# A minibinder against a transglycosylase SLT domain

The starting design is an 83-residue helical minibinder, modelled against a largely helical surface of a transglycosylase SLT domain protein from Gammaproteobacteria.

Target: MFYASTTFFKDCFNNAARDYQLDANLLLAIAYRESAFKPNAINYVSPSSYAIGLMQIHSQNFNELARFGITDQQLREESCLNVYTCAYYLAKFR

Starting binder: SREDVIEGFEVLSRMHVEDVFELLQAQFLVAEGKRPGALEEFIRARGYSPEDEERLYRFVPALDAKPRGSVNEVAAEYWRRLQ

Modelled complex:
Amino acid sequence: MFYASTTFFKDCFNNAARDYQLDANLLLAIAYRESAFKPNAINYVSPSSYAIGLMQIHSQNFNELARFGITDQQLREESCLNVYTCAYYLAKFR
Amino acid sequence: SREDVIEGFEVLSRMHVEDVFELLQAQFLVAEGKRPGALEEFIRARGYSPEDEERLYRFVPALDAKPRGSVNEVAAEYWRRLQ
């Protein structure tokens, strides 16, 4: 099972925060609250309304992400991508 | 409360990433009942000011009380206040 050390998660958060001009510590707090740092977390509201991964990326965003070439499987399996995706939407809400 | 989370984000912004990760992990262990004193041990070991210490103690339960999905909105509000 892929699960990186604390160092690996730090790099994902630091890099995403740098790229979107965010505070990495905000992203950490989100990951804690959304998944308790469990990268394989999946939470269903309904069969078509669910959230995936470390940052709990919601299925409502999947059509847009697919146009960027990002699949729901990647969001489950690639924790850094999951973090970057969260940072993208957080920056967009700014 | 929402404000407790926002004030906590300000303290977090002055902390090293490793320390924030350890803070959150300590609270996770407390919340699961696995290590009841873990949060206090972490905070005591770091030498925070009494004001920052109190803000962290309020922040952690306020964060845990937020519904999933709502923390992003609070983070965005904190960020907007910095602009």

Binder helix 2 runs across the target from T6 and K10 to L28, Y32 and F37. Helix 1 meets target N25 and L26, helix 4 lies against target Y32 and R33, and helix 5 extends toward target L90 and R94. All structures and changes in binding here are computed, not measured. Each trial alters the baseline, the best design so far, and only improvements are carried forward.

## Helices 2, 4 and 5

Trial 1 makes V20→R in helix 2, where the valine rests against target N25 and L28. The substitution appears highly unfavorable to predicted binding. The variant cannot be placed reliably on the target, but a long, charged side chain probably fits poorly in a small nonpolar site.

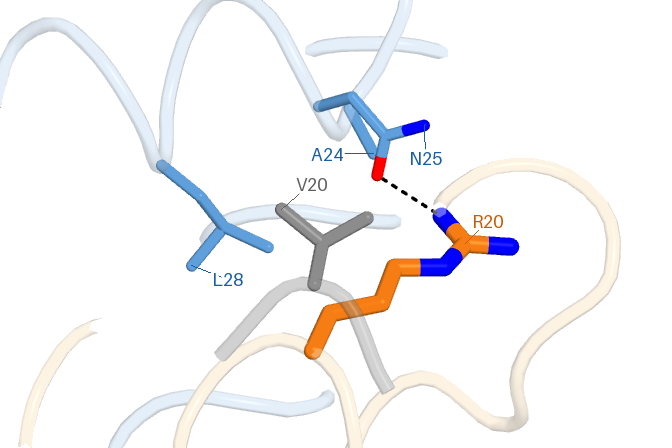
V20→R beside target N25 and L28, with the old side chain gray, the new one orange and target residues blue. Dashes in these pictures mark polar contacts in a single prediction; the description keeps to bonds found in a majority of the models.

Trial 2 makes W79→L in helix 5, where the indole spans target Q21, L22, L90, A91 and R94. The variant is expected to far surpass the baseline, and replaces it. Leucine keeps target L22 and R94 and adds L26, while binder N72 and A75 lose their packing. The smaller aliphatic side chain may nest better among the target's leucines, despite covering less surface.

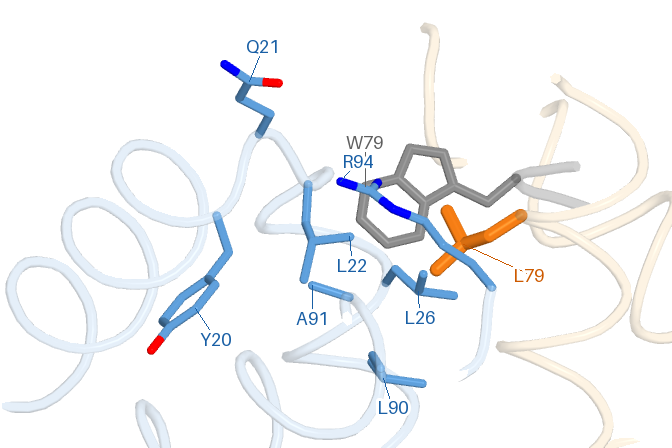
W79→L among target L22, L26, L90 and R94.

Trial 3 makes D64→Y in helix 4, where the aspartate lies against target Y32 and hydrogen-bonds to it. This binder is predicted to underperform the baseline badly. Its backbone bond to target R33 survives, but the side chain leaves target Y32. That loss is the likely cost, even though binder Q27 now meets the ring.

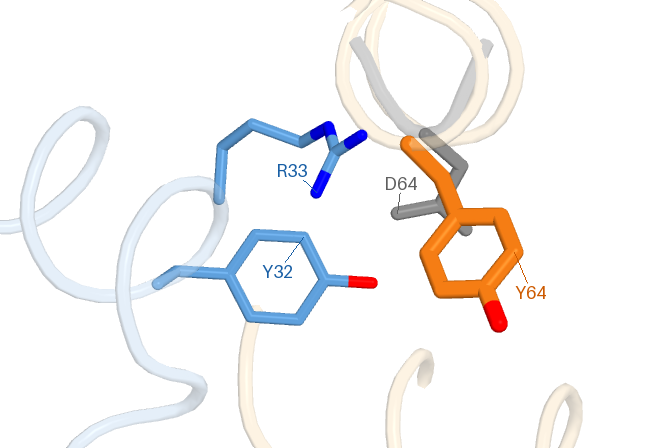
D64→Y beside target Y32 and R33.

Trial 4 makes N72→R in helix 5, where the asparagine only grazes target I30, E34, M55, C86 and L90. In the prediction, the variant performs on par with the baseline. Arginine also reaches target Q56 but stays just as loosely engaged, suggesting that this position contributes little.

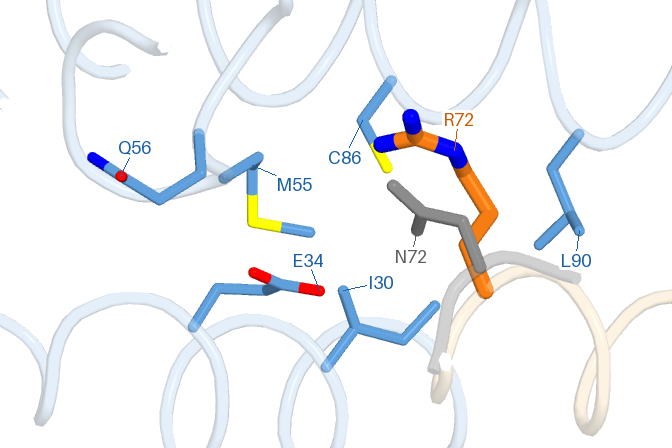
N72→R near target I30, E34, Q56 and L90.

Trial 5 combines D64→W, G69→N and A76→E. The aspartate engages target Y32; in helix 5, the glycine backbone bonds to target E34 and the alanine skims target L90, F93 and R94. Together they seem inconsequential for predicted binding. Binder N69 loses its bond, E76 meets target F93, and W64 stays against target Y32 without a hydrogen bond. Packing on that ring may suffice, though the other substitutions could mask a cost.

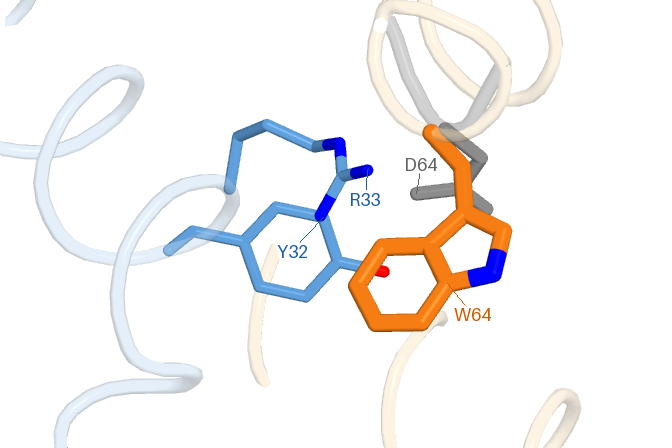
D64→W beside target Y32 and R33.

## Helix 2 and the loops

Trial 6 makes E32→V in helix 2, at a glutamate with no stable target contact. The variant is expected to fall far short of the baseline. Valine is equally unengaged. Elsewhere, binder D64 and R68 lose hydrogen bonds to target R33 and E34, respectively, but the local contacts do not explain the drop.

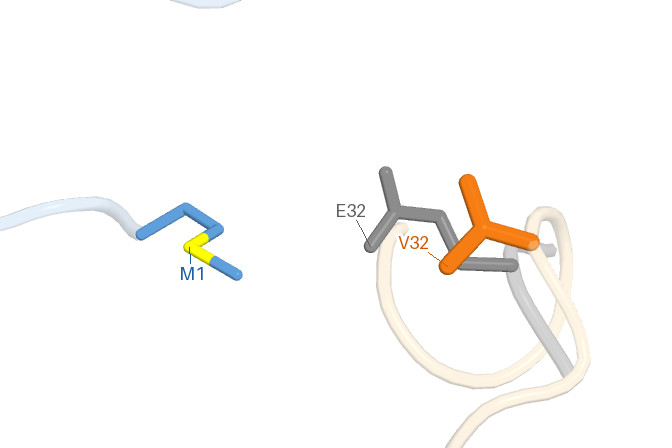
E32→V near target M1.

Trial 7 makes H16→N in the loop before helix 2, where histidine brushes target N25. The modelled binder performs like the baseline. Asparagine is just as peripheral, and new contacts along helix 5 bring no evident benefit.

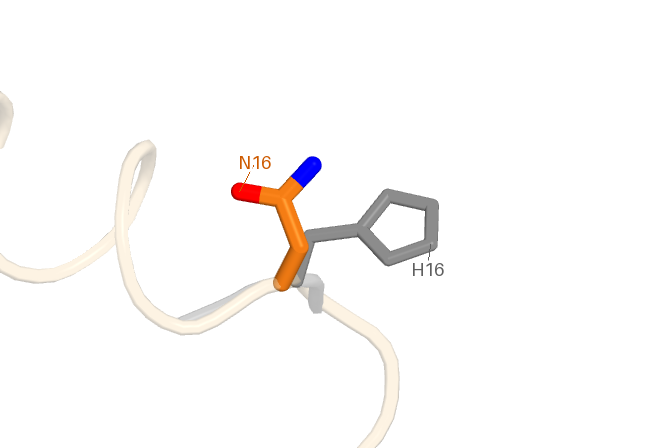
H16→N, with no target residue near enough to draw.

Trial 8 makes P67→W in the loop before helix 5, where proline lightly touches target R33. Computed binding is on par with the baseline. The indole lies against target R33, whose backbone hydrogen bond from binder K66 is replaced by one from A65. These gains and losses may cancel.

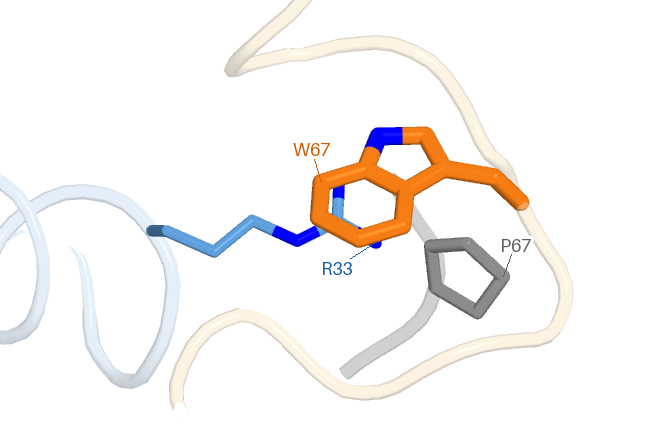
P67→W beside target R33, with the old binder laid onto the new pose.

Trial 9 combines F21→M, E32→I and K34→W. The phenylalanine contacts target T6, L28 and F37, while the other two have no settled partners. The set appears to make no difference to predicted binding. Methionine trades target F37 for T7, plausibly remaining an adequate hydrophobic filler, and binder I32 and W34 stay unengaged. Why isoleucine is tolerated here when valine alone is not remains unclear.

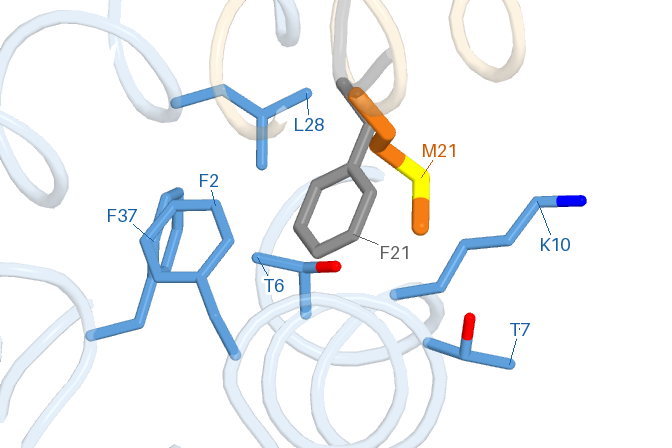
F21→M among target T6, T7, L28 and F37.

Trial 10 makes L29→F, at a helix 2 leucine with no consistent target contact. The variant is expected to equal the baseline. The ring reaches target Y3, apparently too peripheral a contact to matter.

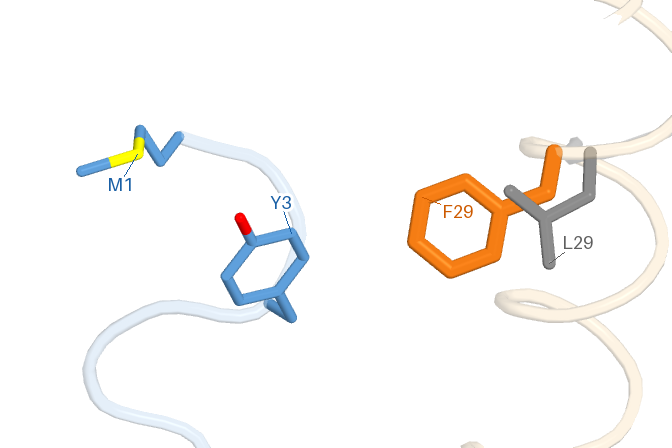
L29→F near target M1 and Y3.

Trial 11 makes F28→I in helix 2, where the ring now lies against target F2 and Y32. This binder is predicted to outperform the baseline and takes its place. Isoleucine contacts target Y32, A36 and F37, while binder V17 gains target L28 and binder Q25 gains target F37. A compact, branched side chain probably lets the helix seat more closely on this hydrophobic patch.

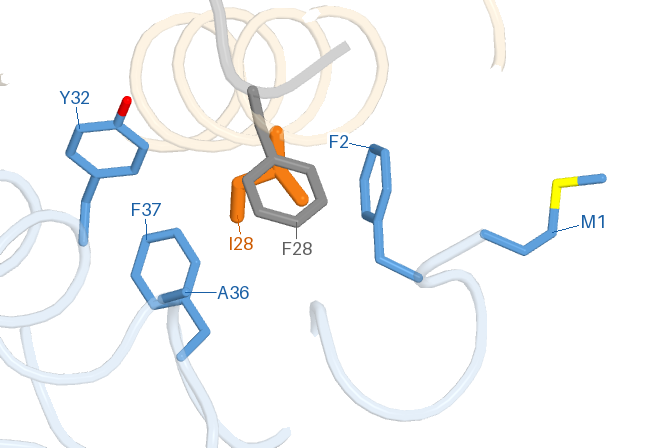
F28→I among target F2, Y32, A36 and F37.

Trial 12 combines F21→I, N72→D and A76→K. The phenylalanine sits against target T6, F9, L28 and F37, and the other two sit loosely near target L90. The modelled variant performs about as well as the baseline. Isoleucine gives up the target's aromatic rings and picks up target K10, aspartate remains marginal, and lysine lies along target L90 and F93. Losses on helix 2 may offset gains on helix 5.

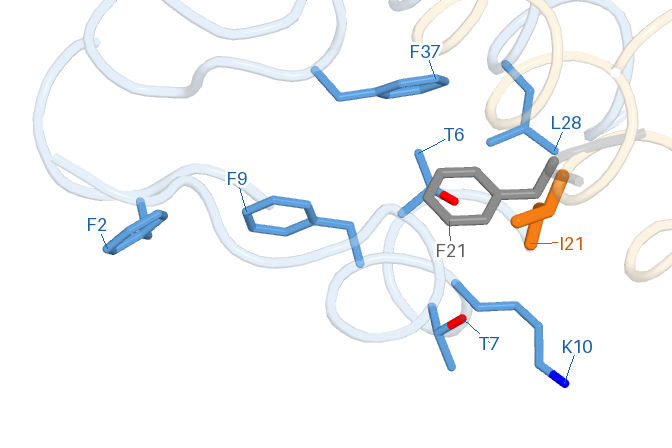
F21→I among target T6, F9, K10, L28 and F37.

Trial 13 makes H16→S, at the loop histidine bordering target N25. The substitution seems neutral for predicted binding. Serine keeps the same glancing contact, suggesting that the imidazole is dispensable.

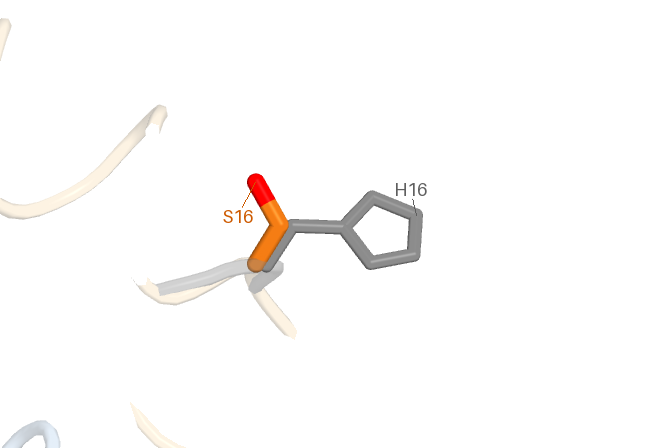
H16→S, with no target residue close enough to show.

## Helices 1 and 4 and their neighbours

Trial 14 combines L12→F in helix 1 with D64→E and G69→N. The leucine and glycine backbones bond to target N25 and E34, respectively, and the aspartate holds target Y32. The variant is expected to fall short of the baseline. Phenylalanine keeps its bond and adds target A29, but glutamate leaves target Y32 and asparagine disengages. Losing that tyrosine contact echoes trial 3 and is a plausible cause, though it is not isolated here.

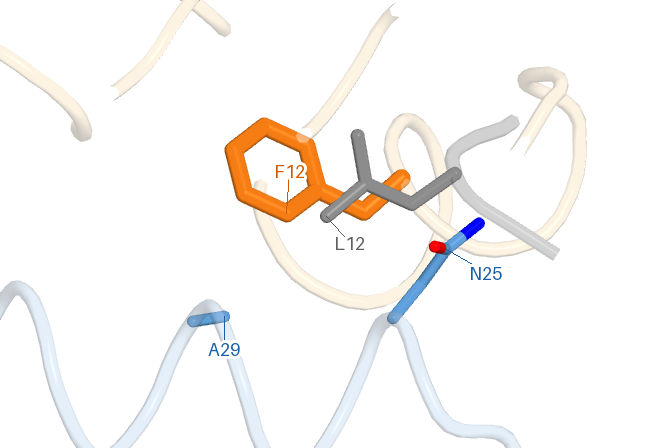
L12→F beside target N25 and A29.

Trial 15 makes F59→R in helix 4, where the ring only just reaches target A29. In the model, this binder greatly underperforms the baseline. Arginine finds no lasting partner, the pose shifts, and binder D64 loses its hydrogen bond to target Y32. The phenylalanine may support the binder's own core, positioning helix 4 in a way a charged residue cannot.

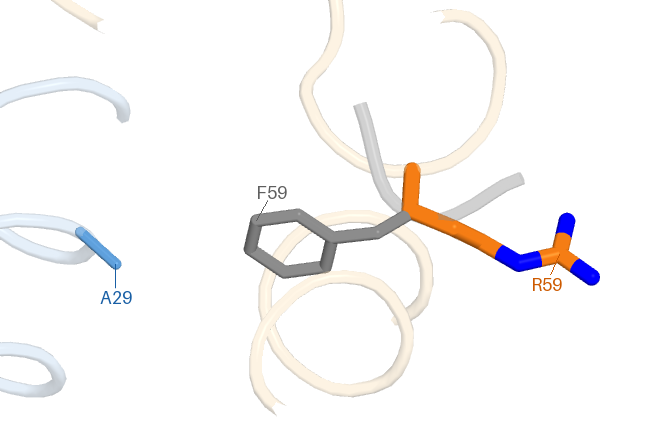
F59→R near target A29.

Trial 16 combines A31→V, K66→T and A76→L. Binder A31 has no regular target partner, the loop lysine's backbone bonds to target R33, and binder A76 skims target L90, F93 and R94. The variant is predicted to perform better than the baseline, and all three substitutions are kept. Valine brushes target Y32, threonine preserves the backbone bond, and leucine settles against the residues alanine only skimmed. Binder R68 and G69 lose hydrogen bonds to target E34. The leucine's fuller hydrophobic packing is an attractive explanation, but the credit belongs to the set.

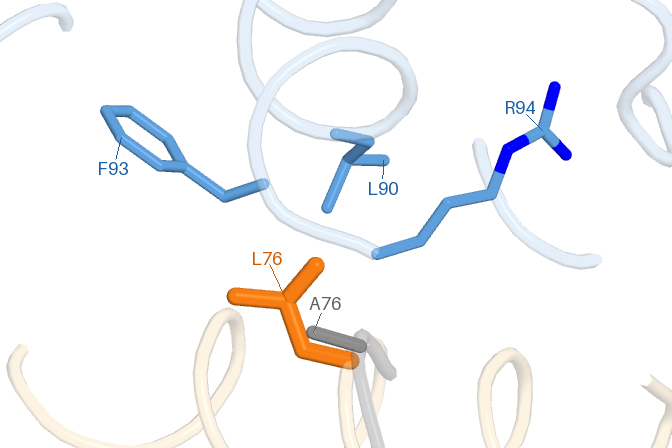
A76→L beside target L90, F93 and R94.

Trial 17 makes R80→L in helix 5, where arginine bonds to the backbone of target F93 and lies alongside target R94. It appears inconsequential for predicted binding. Leucine retains the packing without the hydrogen bond, so that bond probably adds little.

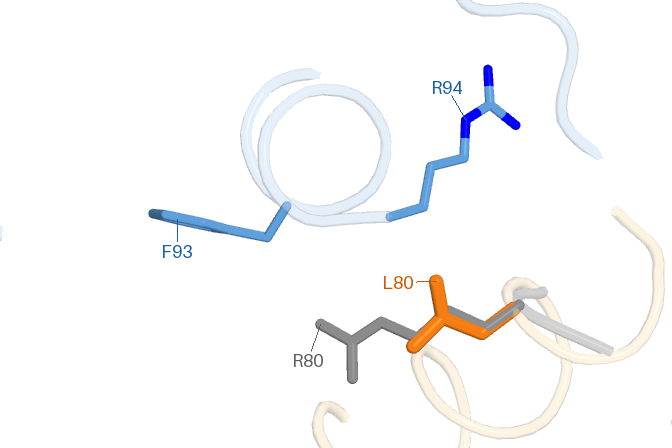
R80→L beside target F93 and R94.

Trial 18 combines F9→A, F59→K and L63→V. Binder F9 covers target L26 and A29, binder F59 grazes target A29, and binder L63 presses against target Y32 and R33, with a backbone bond to the latter. Binding is expected to fall far below the baseline's. No dependable pose emerges, so new contacts cannot be read. Stripping hydrophobic bulk from helices 1 and 4 could undermine both fold and interface, and the charge at binder position 59 recalls trial 15.

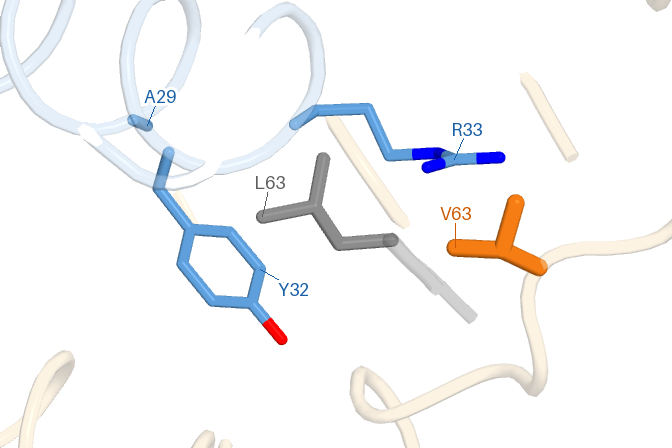
L63→V near target A29, Y32 and R33, with the variant laid onto the earlier design's pose.

Trial 19 makes H16→N in the current baseline, where histidine still borders target N25. This binder is predicted to perform like the baseline. Asparagine again makes only slight contact, consistent with a tolerant loop position.

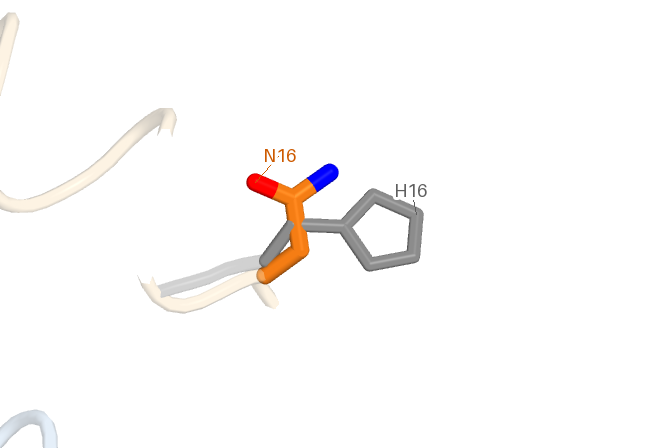
H16→N, with no target residue within drawing distance.

## The whole interface

The best design comes from trial 16 and carries F28→I, A31→V, K66→T, A76→L and W79→L. It is predicted to bind far better than the start, with a confidently modelled interface.

Final binder: SREDVIEGFEVLSRMHVEDVFELLQAQILVVEGKRPGALEEFIRARGYSPEDEERLYRFVPALDATPRGSVNEVALEYLRRLQ

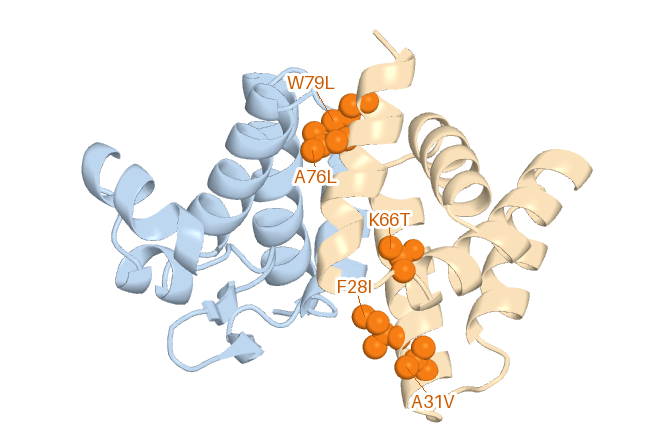
The final complex, with the target pale blue, the binder pale orange and side chains that differ from the start as orange spheres.

The predictions favor well-fitted hydrophobic side chains over sheer size. Binder V20, F21, L24 and I28 cover the target's L28, Y32 and F37 patch, with isoleucine preferred to phenylalanine at binder position 28. On helix 5, leucine is preferred to tryptophan at 79, against target L22 and L26. Leucine at binder 76, against target L90 and F93, belongs to a favorable combination.

On helix 4, the favored designs keep binder L63 against target Y32 and R33, and a side chain at binder 64 that stays on that tyrosine, as aspartate does. Backbone hydrogen bonds to target N25 and R33 complete the interface. The predictions argue against positive charge at binder 20 or 59, against trimming binder F9 and L63 along with replacing F59, and, for unclear reasons, against E32→V. The substitutions tried at binder 16, 29, 67, 72 and 80 leave predicted binding essentially unchanged.